Side-chain swaps in a nanobody designed against AAEL007754-PA

The target is AAEL007754-PA from Aedini, possibly a single domain of it: MPPSIFNFLLPLTLLGHAHLMGIADVSFQRIEQTTGFDILNSSLRITKFNRTSAVLNGTIDILVDLDNDFTFQIKSAYSRLGNNQFNEYPYKIAEQAMCWALNDTFSEHQELFEGTTNFPQVGRDGLCPFPAGHYWFKHFIFKPETMPQMIPEGYWRLTFLIVEKGGRTASLLMYMRISKESYW

The starting nanobody, numbered sequentially along its chain, is: EVQLVESGGGLVQPGGSLRLSCAASGFPFHLKHMSWVRQAPGKGLEWVADIGPPGSITYYVDSVKGRFTISRDNAKKSLYLQMNSLRAEDTAVYYCARTLPSFGGGREIIHRGQGTLVTVSS

Structure prediction before any mutation:
Amino acid sequence: MPPSIFNFLLPLTLLGHAHLMGIADVSFQRIEQTTGFDILNSSLRITKFNRTSAVLNGTIDILVDLDNDFTFQIKSAYSRLGNNQFNEYPYKIAEQAMCWALNDTFSEHQELFEGTTNFPQVGRDGLCPFPAGHYWFKHFIFKPETMPQMIPEGYWRLTFLIVEKGGRTASLLMYMRISKESYW
Amino acid sequence: EVQLVESGGGLVQPGGSLRLSCAASGFPFHLKHMSWVRQAPGKGLEWVADIGPPGSITYYVDSVKGRFTISRDNAKKSLYLQMNSLRAEDTAVYYCARTLPSFGGGREIIHRGQGTLVTVSS
């Protein structure tokens, strides 16, 4: 009996490889706050969950109510080799007033955070401002399905930027590696 | 259940005008960015106009600036597109849409209606 021939024909092996093809692998590296310690104070960290997963854990203190005197945006930068030579990349979430970002963009995706943070939920009446307070993240995973399909492999830096009308800014930098598994 | 129902399309001569309407239900319309998008025969979707929740912030594709006006009535949960000085190139199915900024650029359609056909021909 040639058992190796049966193992070659198992459809679960083919389905497993087909399922993994085309899915980006997102490896969180680190997160740091660079500005705005009078607007918010982040102790967020990237923690290894298992050999293949990293999660966001920690706390963030929002020190002032975030209303529409503040804007929110996401910028990106790319480094093919990860040599700290990051160049601005056109992928971004354009600048929006804070409460519009909360009530439209965040509210549409808020289920992704369910059970992993104590951020307030945005209901049918909306949320404005985002209240000052002490917030936590536990085991938050950034799902790779949310990335653009044509995103280049390599090293990425996302800048989460909050800008006050008076000119103060707060920025968080999240570093990650994008790789794409392929079926060989 | 989210519903977006467009109306007001039809046949019109070049230089004419049409007003499109969209009735929205099943979501908090007054909090959401809304868009008109169109699809010409044999082509992909094109963003035409966007309007923010307060109604005062608008964006238009260059080809319709000065001719089209997007507006909304949050109390009636309605979105409108006033189209003036219509041209043959405006011929398309027009969709009322809920959209979000996309990280890869442009906007992502979250919901859209079945569309209303606008035909501009002499």

All structures and rankings here are predictions, and none has been checked by experiment.

The first round changes proline 101 to threonine in the binder's CDR3 loop, and the variant ranks far worse than the starting design, which remains the template, the best design so far. Pro101 rests against target Ile93, whereas the threonine variant cannot be placed reliably on the target. Proline offers a nonpolar ring and restricts the backbone, and the loop may need either property.

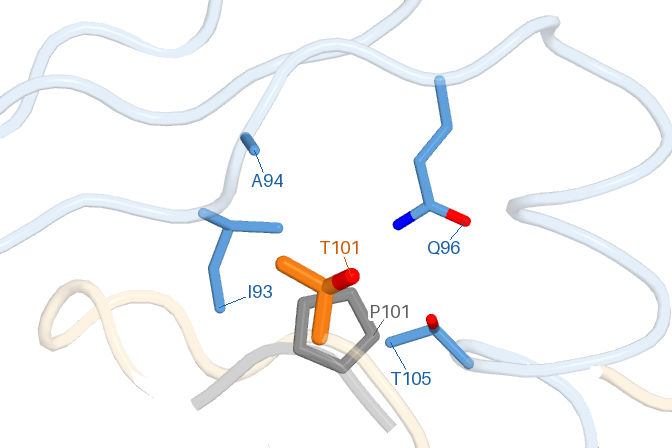
Proline 101 to threonine, overlaid on the earlier pose, with the old side chain gray, the new one orange, and target Ile93, Ala94, Gln96 and Thr105 blue. The close-ups each come from a single predicted structure, whose polar contacts are dashed; some don't hold up in repeat predictions, and the text doesn't count them.

Round two swaps proline 54 to valine in CDR2 and also ranks far worse. Pro54 lies against Trp100 in a target helix, and with valine no dependable binding arrangement emerges. Both side chains are small and nonpolar, so the trouble may lie in valine's branched shape, which tends to suit tight turns poorly.

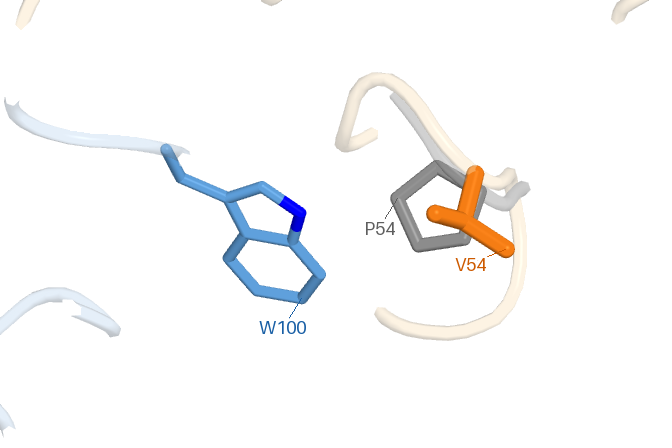
Proline 54 to valine beside target Trp100, overlaid on the earlier pose.

Changing phenylalanine 103 to glutamate in CDR3 makes round three rank far worse. Phe103 nestles among target Ser76, Tyr91, Lys92, Ile93, Pro148 and Leu158, and its backbone hydrogen-bonds to that of Lys92. The variant finds no convincing fit, probably because this largely nonpolar pocket welcomes an aromatic ring but makes a charge costly to bury.

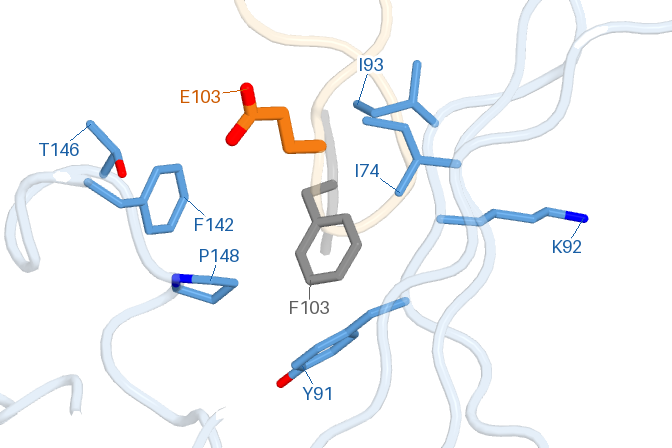
Phenylalanine 103 to glutamate near target Tyr91, Lys92, Ile93 and Pro148, overlaid on the earlier pose.

In round four, leucine 100 to histidine in CDR3 ranks far worse. The binder's Leu100 leans on the helical target residues Asp104 and Glu108, and histidine leaves the docking uncertain. Even acidic side chains have carbon stems, which a flexible aliphatic group may cover better than a flat, polar ring.

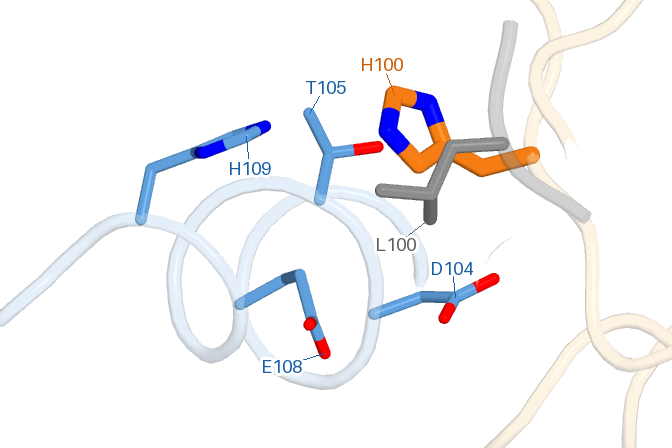
Leucine 100 to histidine near target Asp104, Thr105, Glu108 and His109, overlaid on the earlier pose.

Round five pairs phenylalanine 27 to glutamate in CDR1 with proline 101 to histidine, and the pair ranks far worse. In the template, Phe27 only grazes target Arg124, while Pro101 meets target Ile93. The variant has no trustworthy placement. Losing the proline again is a plausible cause, but the two effects cannot be separated.

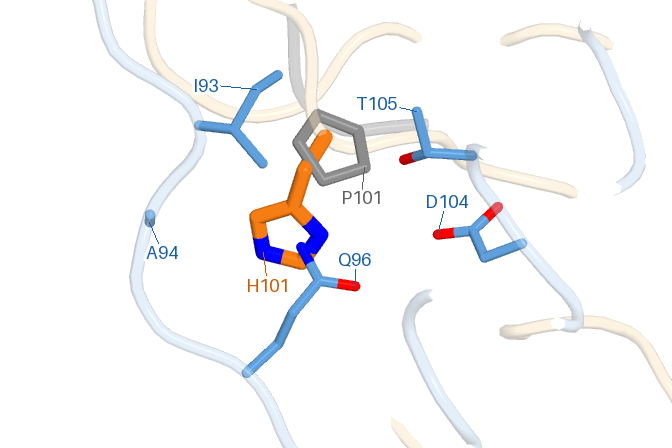
Proline 101 to histidine with target Ile93, Ala94, Gln96, Asp104 and Thr105.

Round six changes proline 54 to aspartate, which ranks better and becomes the template. Asp54 keeps the contact with target Trp100, and the binder's His33 now reaches that ring too. Aspartate and proline are both common in turns, unlike valine, so the three results suggest that loop shape matters more here than hydrophobicity.

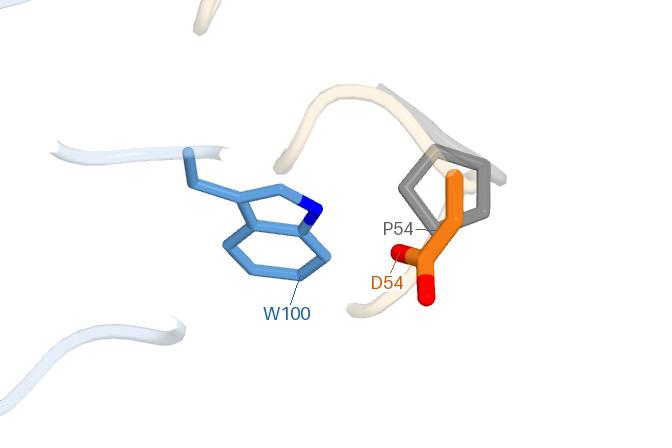
Proline 54 to aspartate beside target Trp100.

Lysine 32 to tyrosine in CDR1 and serine 102 to tyrosine in CDR3 come together in round seven, ranking far worse than the new template. Lys32 donates hydrogen bonds to the backbone of target Asn103 and to Ser107, while Ser102 merely brushes target Lys92 and Ile93. With two bulky rings added, the complex is no longer predicted with assurance. Lost bonds, crowding or both could be responsible.

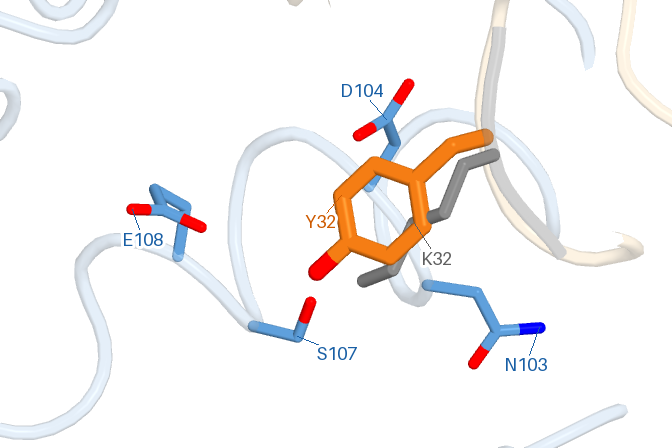
Lysine 32 to tyrosine near target Asn103, Asp104, Ser107 and Glu108, overlaid on the earlier pose.

Round eight makes the single swap of lysine 32 to phenylalanine, and it too ranks far worse. Again no reliable arrangement appears. A phenyl ring cannot replace the hydrogen bonds to target Asn103 and Ser107, which suggests that lysine's flexible, positively charged donor suits this acidic helix.

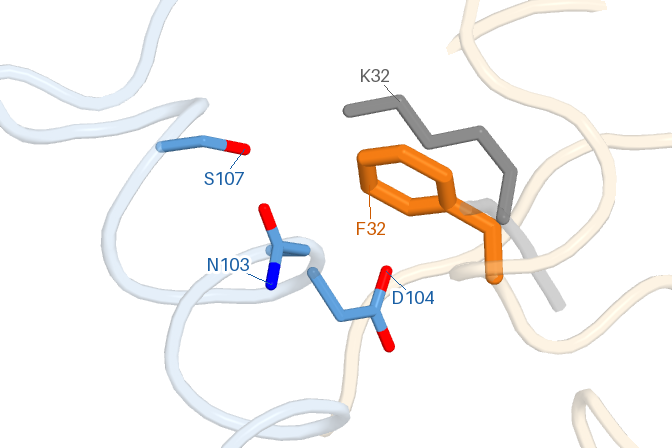
Lysine 32 to phenylalanine with target Asn103, Asp104 and Ser107.

With isoleucine 109 to leucine in CDR3, round nine ranks better, and the swap joins Asp54 in the template. Neither side chain holds a lasting contact with the target. Elsewhere, binder Leu100 gains contact with target Thr105, and the binder's own Glu108 forms a hydrogen bond to target His109. The benefit seems indirect, perhaps because moving the side chain's branch point lets the loop settle differently.

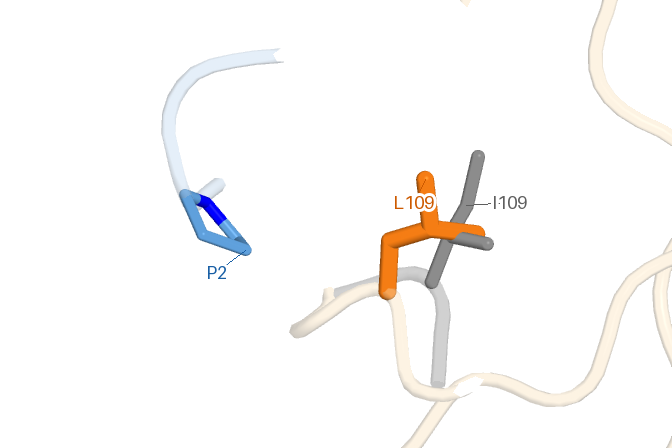
Isoleucine 109 to leucine with target Pro2.

Round ten takes arginine 107 to isoleucine in the same loop, and the result ranks far worse. Neither residue engages the target consistently, so the contacts do not explain the drop.

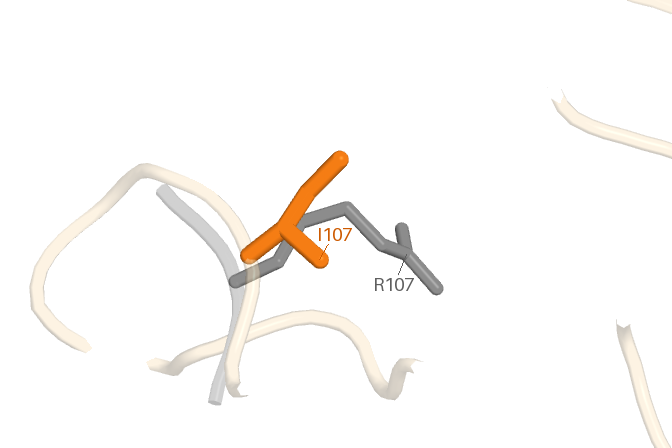
Arginine 107 to isoleucine, with no target residue near enough to be drawn.

In round eleven, glycine 105 to phenylalanine in CDR3 ranks worse. Where glycine has no stable partner, the new ring meets target Tyr89, Tyr91, Pro148, Met150, Ile151, Pro152 and Trp156. However, the binder shifts, and its Phe103 loses touch with target Ser76, Tyr91 and Pro148. The two rings appear to compete for part of the same surface, so a broad new contact may not repay the disturbance of an existing anchor.

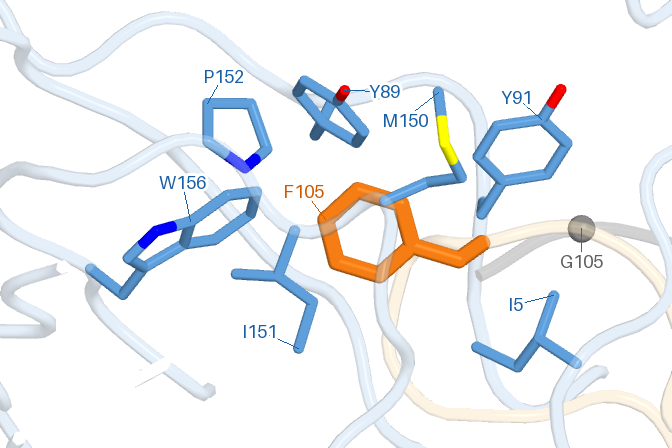
Glycine 105 to phenylalanine among target Tyr89, Tyr91, Met150, Ile151, Pro152 and Trp156.

Round twelve changes leucine 100 to alanine and ranks far worse. Leucine spans target Asp104, Thr105 and Glu108, whereas alanine scarcely reaches Asp104. Target Asp104 also loses its salt bridge with binder Arg98 and its contact with binder Lys32, and the bond from binder Glu108 to target His109 disappears. Lys32 picks up a hydrogen bond to target Ser107 and a salt bridge to target Glu108, evidently too little to compensate. Taken with the histidine result, this points to a need for both bulk and aliphatic character.

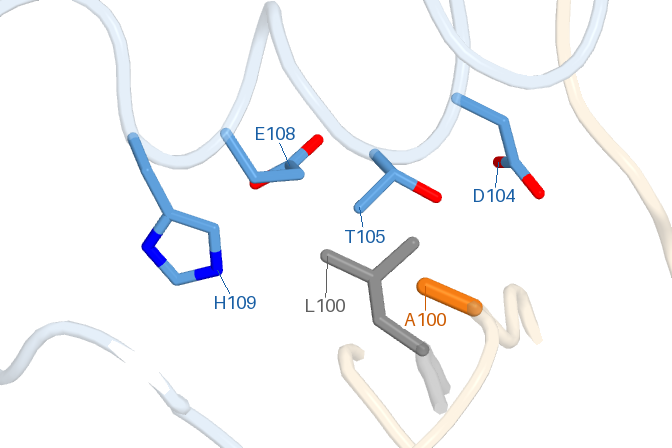
Leucine 100 to alanine facing target Asp104, Thr105, Glu108 and His109.

Round thirteen combines phenylalanine 103 to serine with glycine 105 to glutamate, giving a design that ranks far worse. Ser103 retains the backbone hydrogen bond and the contact with target Lys92 but gives up the rest of the pocket, and Glu105 only skims target Met150. The backbone bond looks insufficient without the ring, although the added glutamate may share the blame.

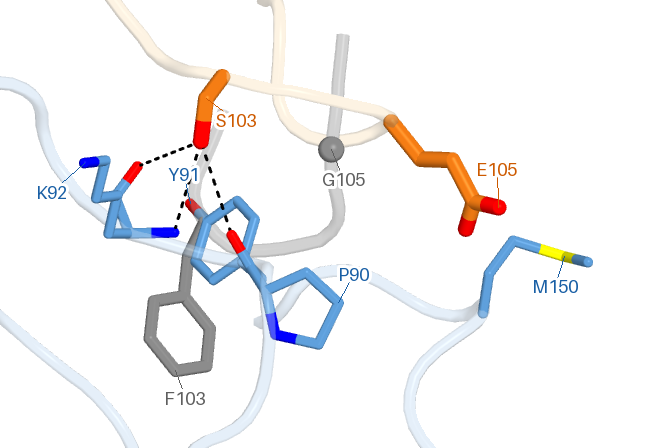
Phenylalanine 103 to serine and glycine 105 to glutamate near target Pro90, Tyr91, Lys92 and Met150, with the old binder overlaid on the new pose.

Leucine 31 to threonine in CDR1 and glutamate 108 to aspartate in CDR3 make up round fourteen, which ranks far worse. In the template, Leu31 sits against target Asn103 and binder Glu108 bonds to target His109, but the variant's position on the target is unresolved. Both replacements are shorter and may fall short of their partners, though neither is tested alone.

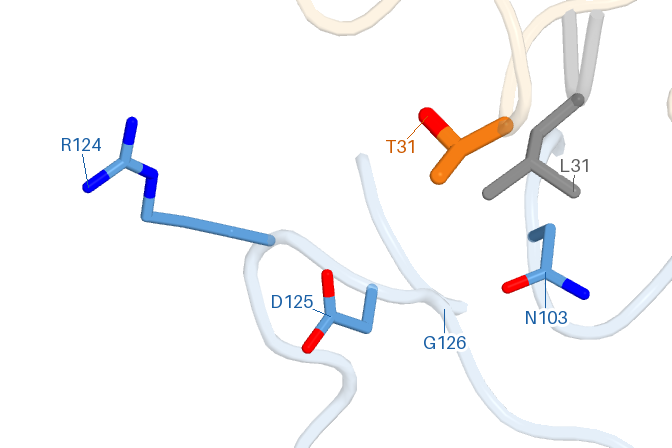
Leucine 31 to threonine with target Asn103, Arg124, Asp125 and Gly126.

Round fifteen pairs histidine 33 to glycine in CDR1 with leucine 100 to isoleucine, and the design ranks better, becoming the template. Gly33 keeps the backbone hydrogen bond to target Asp104 while shedding histidine's side-chain bond to that residue and its contact with target Trp100. Ile100 covers target Asp104, Thr105 and Glu108 as leucine does, consistent with a preference for aliphatic bulk. Binder Thr58 replaces Asp54 against Trp100, Lys32 recovers its hydrogen bond to target Ser107, and Arg98 settles against target Glu108. Removing the histidine ring may let the loops reseat on the helix, but neither swap can be credited alone.

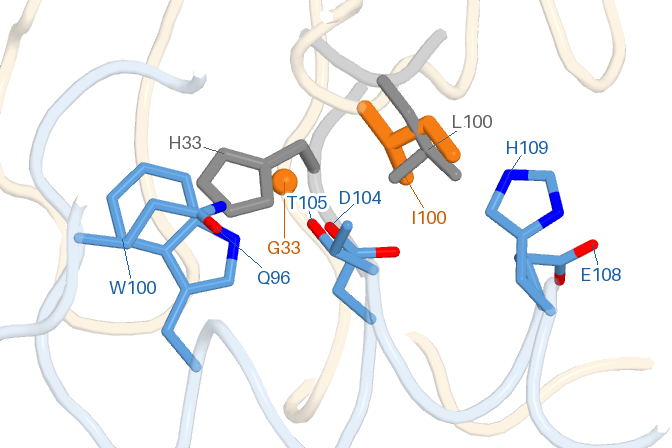
Leucine 100 to isoleucine and histidine 33 to glycine with target Gln96, Trp100, Asp104, Thr105, Glu108 and His109.

The best design overall carries Gly33, Asp54, Ile100 and Leu109. It ranks far better than the start, and its interface is predicted with moderate confidence. Its sequence is: EVQLVESGGGLVQPGGSLRLSCAASGFPFHLKGMSWVRQAPGKGLEWVADIGPDGSITYYVDSVKGRFTISRDNAKKSLYLQMNSLRAEDTAVYYCARTIPSFGGGRELIHRGQGTLVTVSS

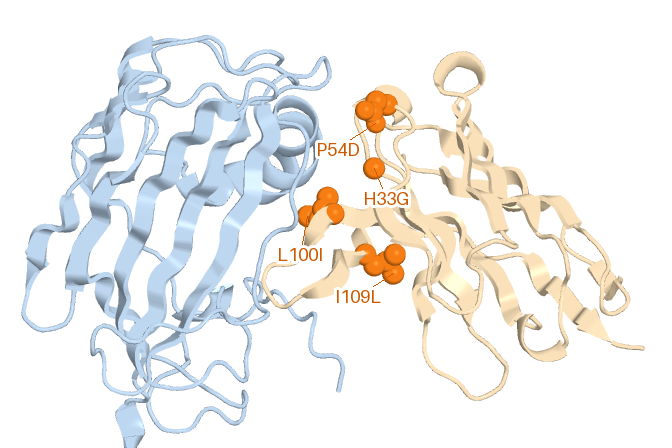
The whole final complex, with the target pale blue, the binder pale orange and the side chains that differ from the start as orange spheres.

Against this target, the predictions favor a binder that holds two surfaces. At the pocket around target Tyr91, Ile93 and Pro148, they favor an aromatic Phe103 with its backbone bonded to target Lys92, supported by a rigid Pro101. Along the acidic helix, they favor a bulky aliphatic residue at binder position 100, Arg98 forming salt bridges to target Asp104 and Glu108, and Lys32 donating hydrogen bonds to target Asn103 and Ser107. Binder Leu31 adds contact with Asn103, and position 33 can serve through its backbone alone, at least alongside Ile100. Binder Pro53 and Thr58 cover target Trp100, with a turn-friendly residue preferred at position 54.

The predictions disfavor a negative charge at binder position 103, a small residue or polar ring at 100, an aromatic ring at 32 or 105, valine at 54, and the loss of Pro101. Even CDR3 positions without a lasting target contact deserve care, since arginine is preferred to isoleucine at 107, and leucine to isoleucine at 109.